# An antibody against the strands of a mycobacterial PE domain-containing protein

A phenylalanine near the end of the target's chain lay on a strand where two of the antibody's heavy chain loops met. The target was a PE domain-containing protein from Mycobacterium sp. MFM001, possibly just one domain of it, and the binder was an antibody Fv.

Target sequence: MAISTGQVSVGTTPTKLFTSGPAPISRALVYSSVAAFIGGSAVTSTTGLPIPATTLVEVPLTGAEDDAVYAVVGSGTATVSYFFVA

Starting design: VH: QVQLVQSGAEVKKPGASVKVSCKASGYTSKYDIFNWVRQATGQGLEWMGGMFEYFDYIGYAQKFQGRVTMTTNTAISTAYMELSSLRSEDTAVYYCVRAQIEVLDGLLILPWGPWGQGTLVTVSS VL: QSVLTQPPSASGTPGQRVTISCSGSSSKIGGGDVSWYQQLPGTAPKLLIYSDDERPSGVPDRFSGSKSGTSASLAIGGLQSEDEADYYCAADDNSEDQLIVFGGGTRLTVL

Here is the predicted structure of the unmutated complex.
């Protein structure tokens, strides 16, 4: 598998977008319908990396196996999409 | 608009190698993905491999693993595909094809195009 | 299940509606994005449909795509002589061997 992509419904509780799987990756692309925040499993709208609405954002990863990326919104829900190659 | 212009037709003997070039002109993006697809005369389309530059990734179809090498020279916006140990079955038109990551209704998609004009490689003894 | 099956040929008369099928596994057709390409004689393929049913700019609306279960279809309404071409479906391949797999192609003849 060369491409991993998907779309996740994200609310005010941290939601997992993807894991890097068994192969390490160093980069992913993320896009959100509304402003969102990404981080680890404890991410909040005040601690996360801001993802402006309707903007394709580069997300650096550590390259560790099974890296997990979570997202959250301040209110309501967002549709958050991701794209990476492993 | 982006255009892909490929090198000219080549005639090779079995066992030789061929290197086909594909020059991109117009606006390009670091997220562009360049693929190589071949089509033997009167046959269908066959993916050979792709280059995912932003991701530092090159994927080759298993059928060509060990015989194909794909490289770029970003200074001149040119991609290359080299196929070694040529056989008569490798006679085909070789296409380079751009794919660009786009957003459609929030979904990340990868439409293919434009295609280069194709390069005929003929392998005959 | 990495093979996409298309009929080898199809035909129609001007003004008719013609459909071209593409069948495969649930992991290919059902789970992945389907695209369609037109190849006019002596030319490179051209994208007609992506993401199952989207038309790029410049493709007439008489071309439409659809997907159901493990089958996808390209429909050509108001058939014209210029539609005589080879048509290929393609889908994402989840195997580590291929990024994309193409169907065997359908030669459309306009009578």
């Amino acid at each position: 598998m060369a491409i991993s992509t998907g779309q996740v419904s994200v609310g005010t509780t941290p939601t997992k977008l993807f894991t890097s799987g068994p192969a390490p990756i160093s980069r992913a692309l993320v896009y959100s319908s509304v402003a969102a925040f990404i981080g680890g499993s404890a991410v909040t709208s005040t601690t996360g990396l801001p993802i402006p609405a309707t903007t394709l954002v580069e997300v650096p990863l550590t390259g560790a196996e099974d890296d997990a990326v979570y997202a959250v919104v301040g209110s309501g829900t967002a549709t958050v999409s991701y794209f990476f190659v492993a | 608009q982006v255009q892909l212009v490929q090198s000219g037709a080549e005639v090779k003997k079995p066992g030789a190698s061929v290197k086909v070039s594909c020059k991109a002109s117009g606006y390009t993006s670091k997220y562009d993905i360049f693929n190589w697809v071949r089509q033997a005369t009167g046959q269908g389309l066959e993916w050979m491999g792709g280059m995912f530059e932003y991701f530092d990734y090159i994927g080759y179809a298993q059928k060509f693993q060990g015989r194909v090498t794909m490289t770029t020279n970003t200074a001149i916006s040119t991609a290359y595909m080299e196929l070694s140990s040529l056989r008569s079955e490798d006679t085909a038109v070789y296409y380079c094809v751009r794919a660009q990551i786009e957003v459609l209704d929030g979904l990340l998609i990868l439409p293919w195009g434009p295609w280069g004009q194709g390069t005929l490689v003929t392998v005959s003894s | 299940q990495s093979v996409l099956t298309q009929p080898p040929s199809a035909s129609g008369t001007p003004g008719q509606r013609v459909t071209i099928s593409c069948s495969g596994s649930s992991s290919k057709i059902g789970g992945g994005d389907v695209s369609w390409y037109q190849q006019l004689p002596g030319t490179a393929p051209k994208l007609l449909i992506y993401s199952d049913d989207e038309r790029p700019s410049g493709v007439p609306d008489r071309f439409s795509g659809s997907k159901s279960g493990t089958s996808a279809s390209l429909a050509i309404g108001g058939l014209q002589s210029e539609d005589e071409a080879d048509y290929y479906c393609a889908a994402d391949d989840n195997s580590e061997d291929q990024l994309i797999v193409f169907g065997g192609g359908t030669r459309l003849t306009v009578l």

All structures and binding effects here were computed, and only experiments could confirm them. Numbering runs sequentially along each chain. Residues labelled heavy or light belong to the antibody, and the starting design served as the first running best.

## The rim of the interface

Versus the running best, light N94K was predicted to bind about equally well. Light Asn94, in CDR-L3, had no steady contact, and the longer lysine only grazed target Thr5, apparently too little to matter.

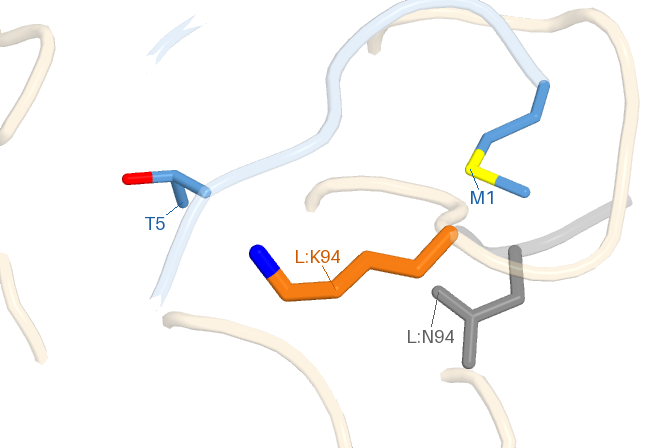
Light N94K near target Met1 and Thr5, with the old side chain in gray, the new one in orange and the target's residues in blue. The close-ups each come from a single predicted structure, whose polar contacts are dashed; only those that persist from model to model count as bonds in the text.

For the heavy D105S mutant, predicted binding stayed much the same. Aspartate and serine both just brushed target Gln7 from CDR-H3, so the negative charge seemed dispensable.

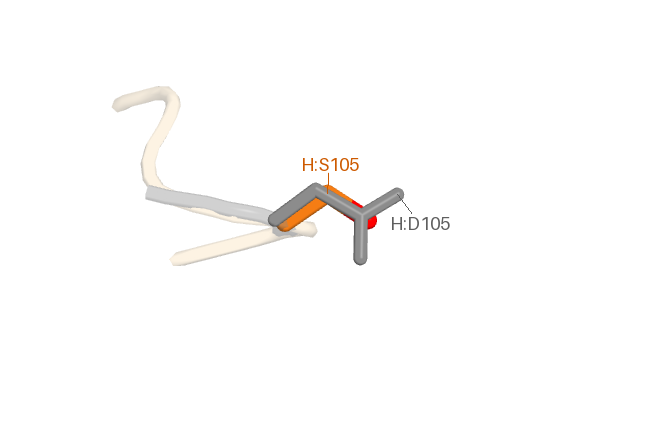
Heavy D105S, with no target residue close enough to be drawn.

## CDR-H2 and the patch around target Val85

Heavy Y57M roughly matched the running best in the predictions. The tyrosine had rested against target Val85. Methionine, also hydrophobic but more flexible, kept that contact and reached target Met1, with no clear benefit.

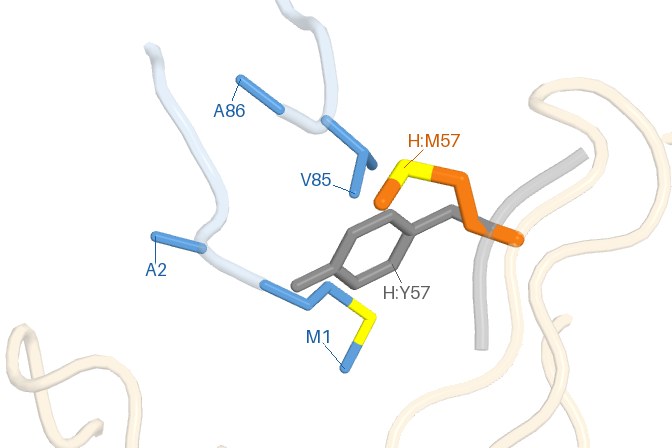
Heavy Y57M with target Met1, Ala2, Val85 and Ala86.

The heavy F55E mutant seemed, by computation, to bind less strongly than the running best. The phenylalanine had nestled against target Arg27, Leu29, Phe83, Phe84 and Val85, while the mutant could not be placed reliably. Glutamate might in principle pair with that arginine, but a charge probably suited this mostly greasy patch poorly.

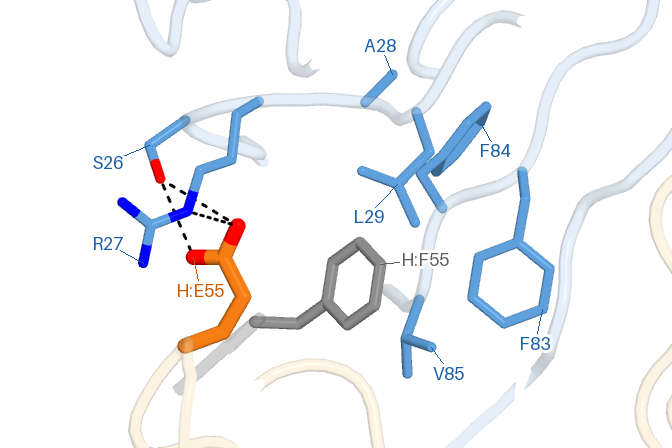
Heavy F55E with target residues including Arg27, Leu29, Phe83 and Val85.

Heavy K52 in place of phenylalanine, the F52K change, sent predicted binding sharply downward. The ring had covered target Ile3 and Val85, and with lysine no trustworthy binding arrangement emerged. Those aliphatic side chains offered nothing to compensate a charge, which likely added to the cost of losing the ring.

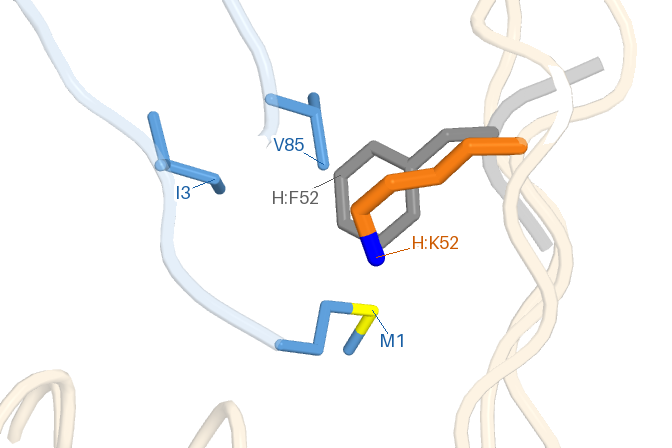
Heavy F52K with target Met1, Ile3 and Val85.

## CDR-L3 and CDR-H1

Compared with the running best, light D93N was expected to bind about as well. Neither the aspartate nor its neutral counterpart made lasting contact with the target, consistent with the charge mattering little here.

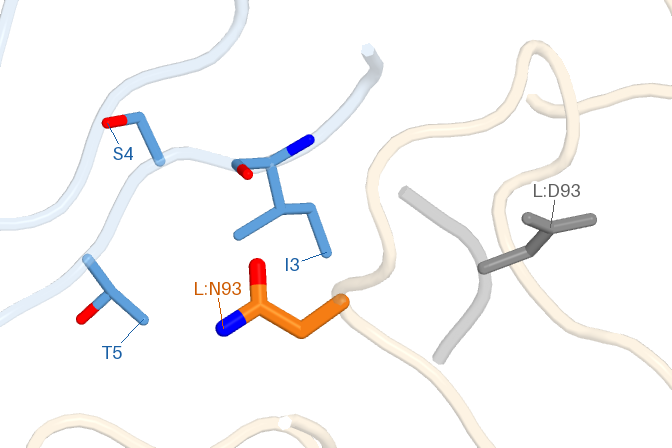
Light D93N near target Ile3, Ser4 and Thr5, with the old binder laid onto the new pose.

For the heavy K30I mutant, modelled binding deteriorated. The lysine, in CDR-H1, had formed a salt bridge with target Glu58, and the mutant's pose was uncertain. A branched hydrophobic side chain may have been a poor neighbour for that acid.

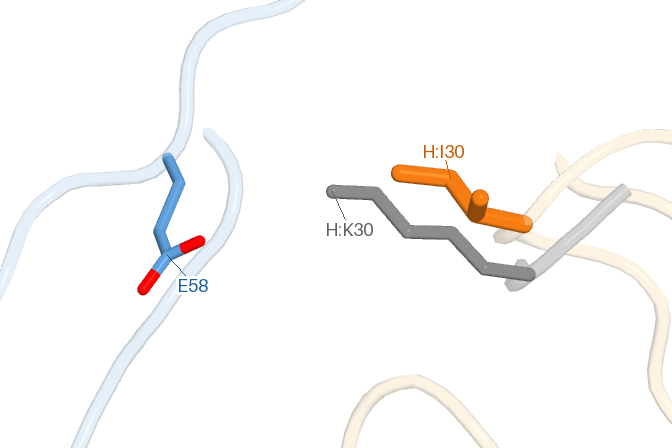
Heavy K30I with target Glu58.

## CDR-H3 between target Gln7 and Phe83

Heavy L107I came out about level with the running best in predicted binding. Both isomers leaned on target Gln7. Heavy Gly106 lost its backbone hydrogen bond to that glutamine, while light Asn94 gained a bond to the backbone of target Ile3, perhaps an even trade.

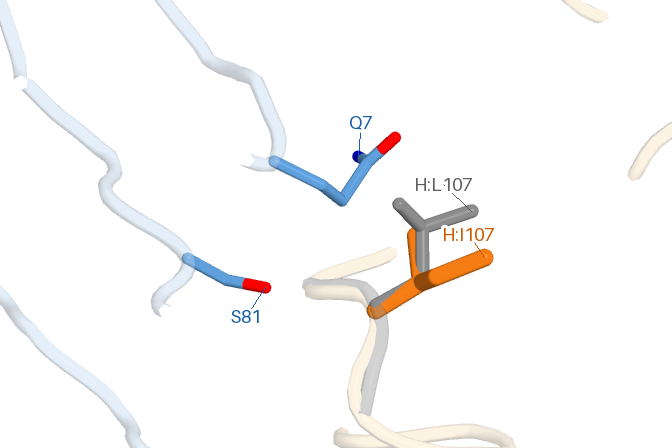
Heavy L107I with target Gln7 and Ser81.

The heavy L108I mutant appeared in the models to bind more strongly than the running best. Leucine had touched target Leu56, Ser81, Tyr82 and Phe83, and isoleucine kept them all while adding target Tyr31. The two are the same size, so branching nearer the backbone probably gave a better fit. This mutant became the running best.

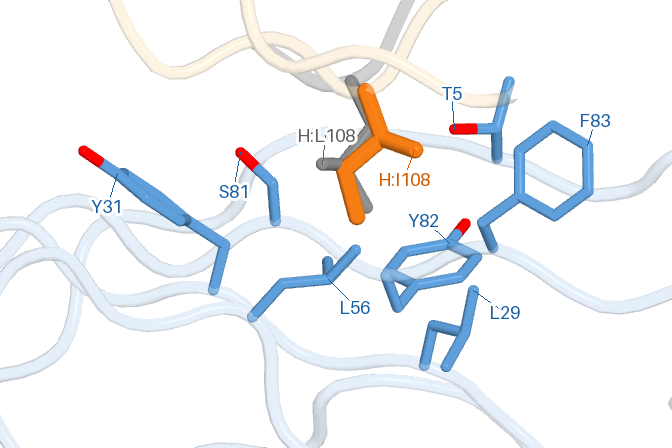
Heavy L108I with target residues including Tyr31, Leu56, Ser81, Tyr82 and Phe83.

Adding heavy L107K moved predicted binding upward. Lysine lay against target Gln7 as leucine had, and heavy Gly106 lost its hydrogen bond to that residue, so the contacts did not explain the gain. A long chain with a charged tip may simply have suited the polar surroundings. The running best now carried heavy L107K+L108I.

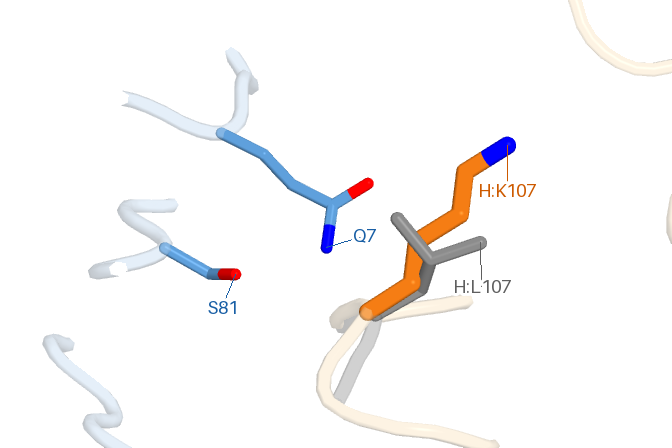
Heavy L107K with target Gln7 and Ser81.

## CDR-L3 and the target's N-terminus

Against this running best, light N94K was predicted to bind about equally well. Where asparagine had no steady contact, lysine again skimmed target Thr5. Light Asp97 also gained a hydrogen bond to the backbone of target Met1, without evident reward.

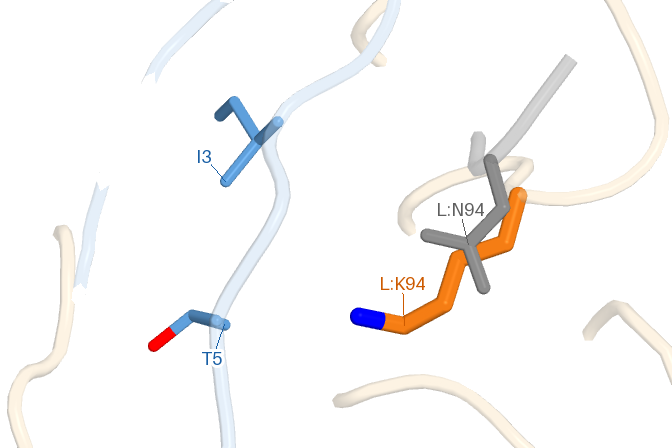
Light N94K with target Ile3 and Thr5.

With light S95W, computed binding remained essentially unchanged. Neither serine nor the much bulkier tryptophan settled against the target. Elsewhere, heavy Phe52 traded target Ile3 for Phe83, heavy Tyr54 hydrogen-bonded to target Glu58, and light Asp97 bonded to the backbone of target Met1, all to little net effect.

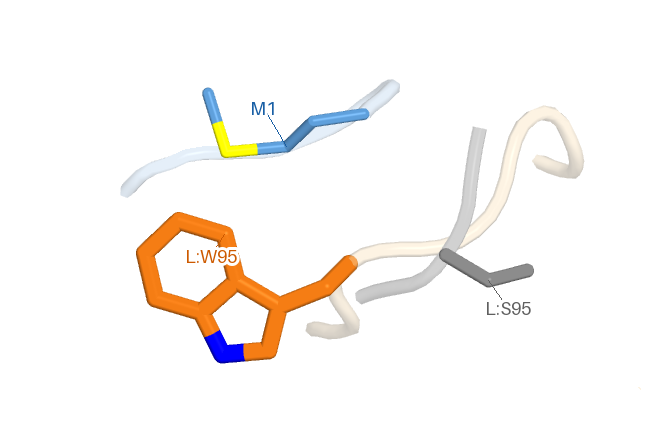
Light S95W near target Met1.

## The heavy loops from target Ile3 to Glu58

Heavy L110G fell far short of the running best in the predictions. The CDR-H3 leucine had only grazed target Ile3 and Phe83, and glycine made no steady contact. Heavy Ile108 picked up target Leu29 and Val30, and heavy Gly106 regained its bond to target Gln7, so the contacts alone did not account for the drop. The leucine may have braced the loop, which a flexible glycine would do poorly.

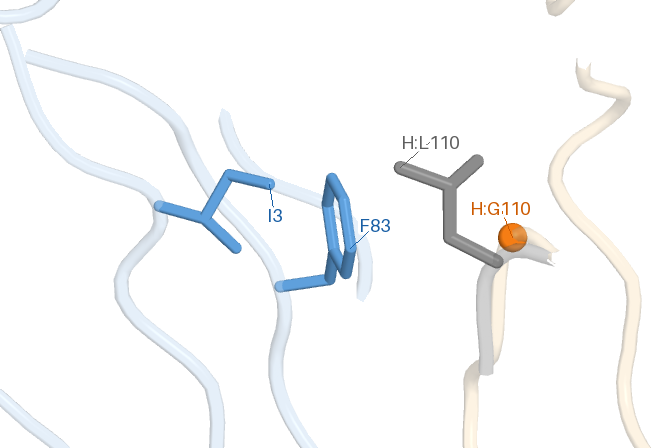
Heavy L110G with target Ile3 and Phe83.

It seemed from the models that heavy N30, introduced by K30N, left binding about as strong as in the running best. Asparagine gave up the salt bridge to target Glu58 and made no lasting contact, but heavy Tyr54 hydrogen-bonded to that acid, possibly compensating. Heavy Gly106 also recovered its bond to target Gln7, and heavy Phe52 shifted from target Ile3 to Phe83. Alongside K30I, tested on an earlier background, this suggested that polarity mattered more here than the salt bridge.

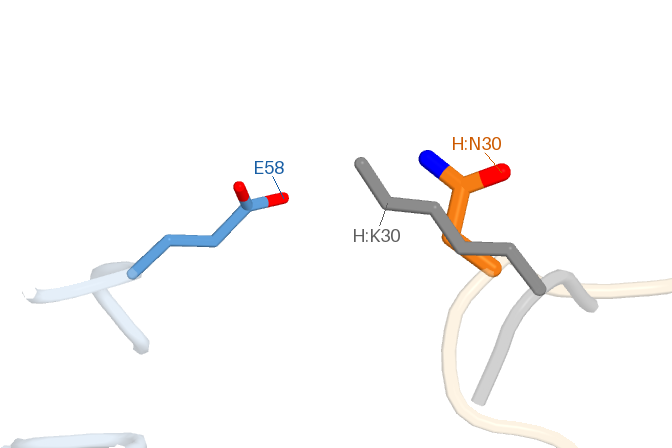
Heavy K30N with target Glu58.

Heavy I108V drove predicted binding steeply down. Valine, one carbon shorter, held only target Phe83 and lost Tyr31, Leu56, Ser81 and Tyr82. New contacts from heavy Gly106 to target Gln7 and light Asn94 to target Ile3 did not rescue it. Valine branches as isoleucine does, so this position apparently needed reach as well as shape.

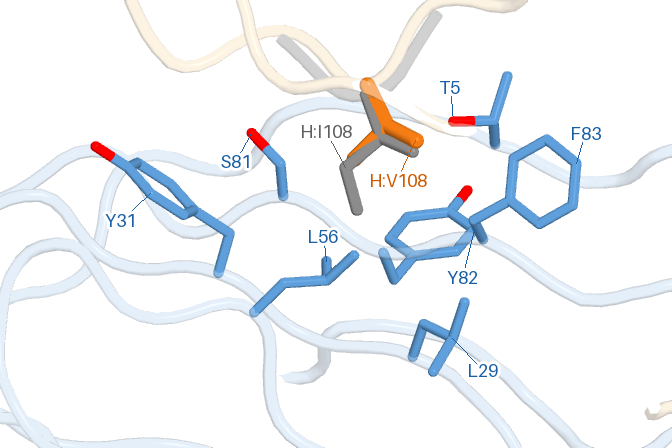
Heavy I108V with target residues including Tyr31, Leu56, Ser81, Tyr82 and Phe83.

Versus the running best, heavy Y54R was predicted to bind better. The CDR-H2 tyrosine had lain against target Arg27, Leu29 and Glu58, with a backbone hydrogen bond to Arg27. Arginine kept that bond and the packing on Arg27, let go of Leu29, and formed a salt bridge with Glu58, which plausibly outweighed having two positive charges close together. Meanwhile heavy Lys30 lost its own salt bridge and heavy Phe55 lost target Phe84, while heavy Val103 gained target Leu56 and heavy Gly106 bonded to target Gln7 again. The change was kept.

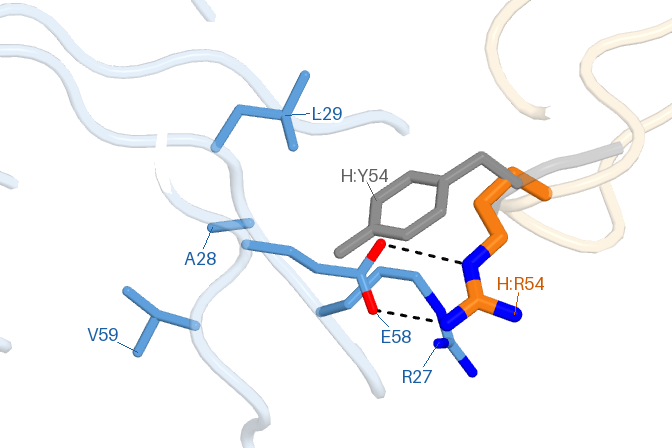
Heavy Y54R with target Arg27, Ala28, Leu29, Glu58 and Val59.

## The whole interface

The best design overall carried heavy Y54R+L107K+L108I. It was predicted to bind far better than the starting design, with a confidently modelled interface.

Final design: VH: QVQLVQSGAEVKKPGASVKVSCKASGYTSKYDIFNWVRQATGQGLEWMGGMFERFDYIGYAQKFQGRVTMTTNTAISTAYMELSSLRSEDTAVYYCVRAQIEVLDGKIILPWGPWGQGTLVTVSS VL: QSVLTQPPSASGTPGQRVTISCSGSSSKIGGGDVSWYQQLPGTAPKLLIYSDDERPSGVPDRFSGSKSGTSASLAIGGLQSEDEADYYCAADDNSEDQLIVFGGGTRLTVL

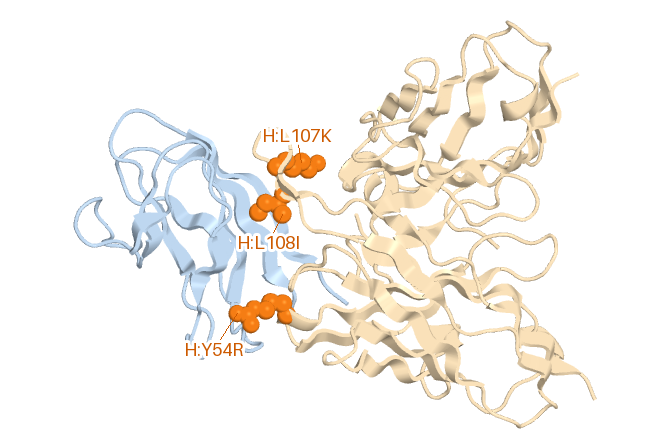
The whole final complex, with the target in pale blue, the binder in pale orange and the side chains that differ from the start as orange spheres.

The predictions favored a hydrophobic core supplied by the heavy chain. Heavy Phe52 and Phe55 covered the patch formed by target Ile3, Leu29, Phe83 and Val85, and the charged replacements tried there fared poorly. At heavy 108, facing target Tyr31, Leu56 and Ser81 through Phe83, isoleucine beat leucine and valine seemed too short. Heavy Leu110 was worth keeping despite its faint contacts, while heavy 57 accepted tyrosine or methionine.

Around that core, the models preferred polar side chains: arginine at heavy 54 to pair with target Glu58, lysine at heavy 107 beside target Gln7, and lysine or asparagine over isoleucine at heavy 30. The changes tried at heavy 105 and light 93 to 95 made little difference. For this target, the predictions favored keeping charges at the edges, and avoiding both charges in the hydrophobic patch and smaller side chains at heavy 108 and 110.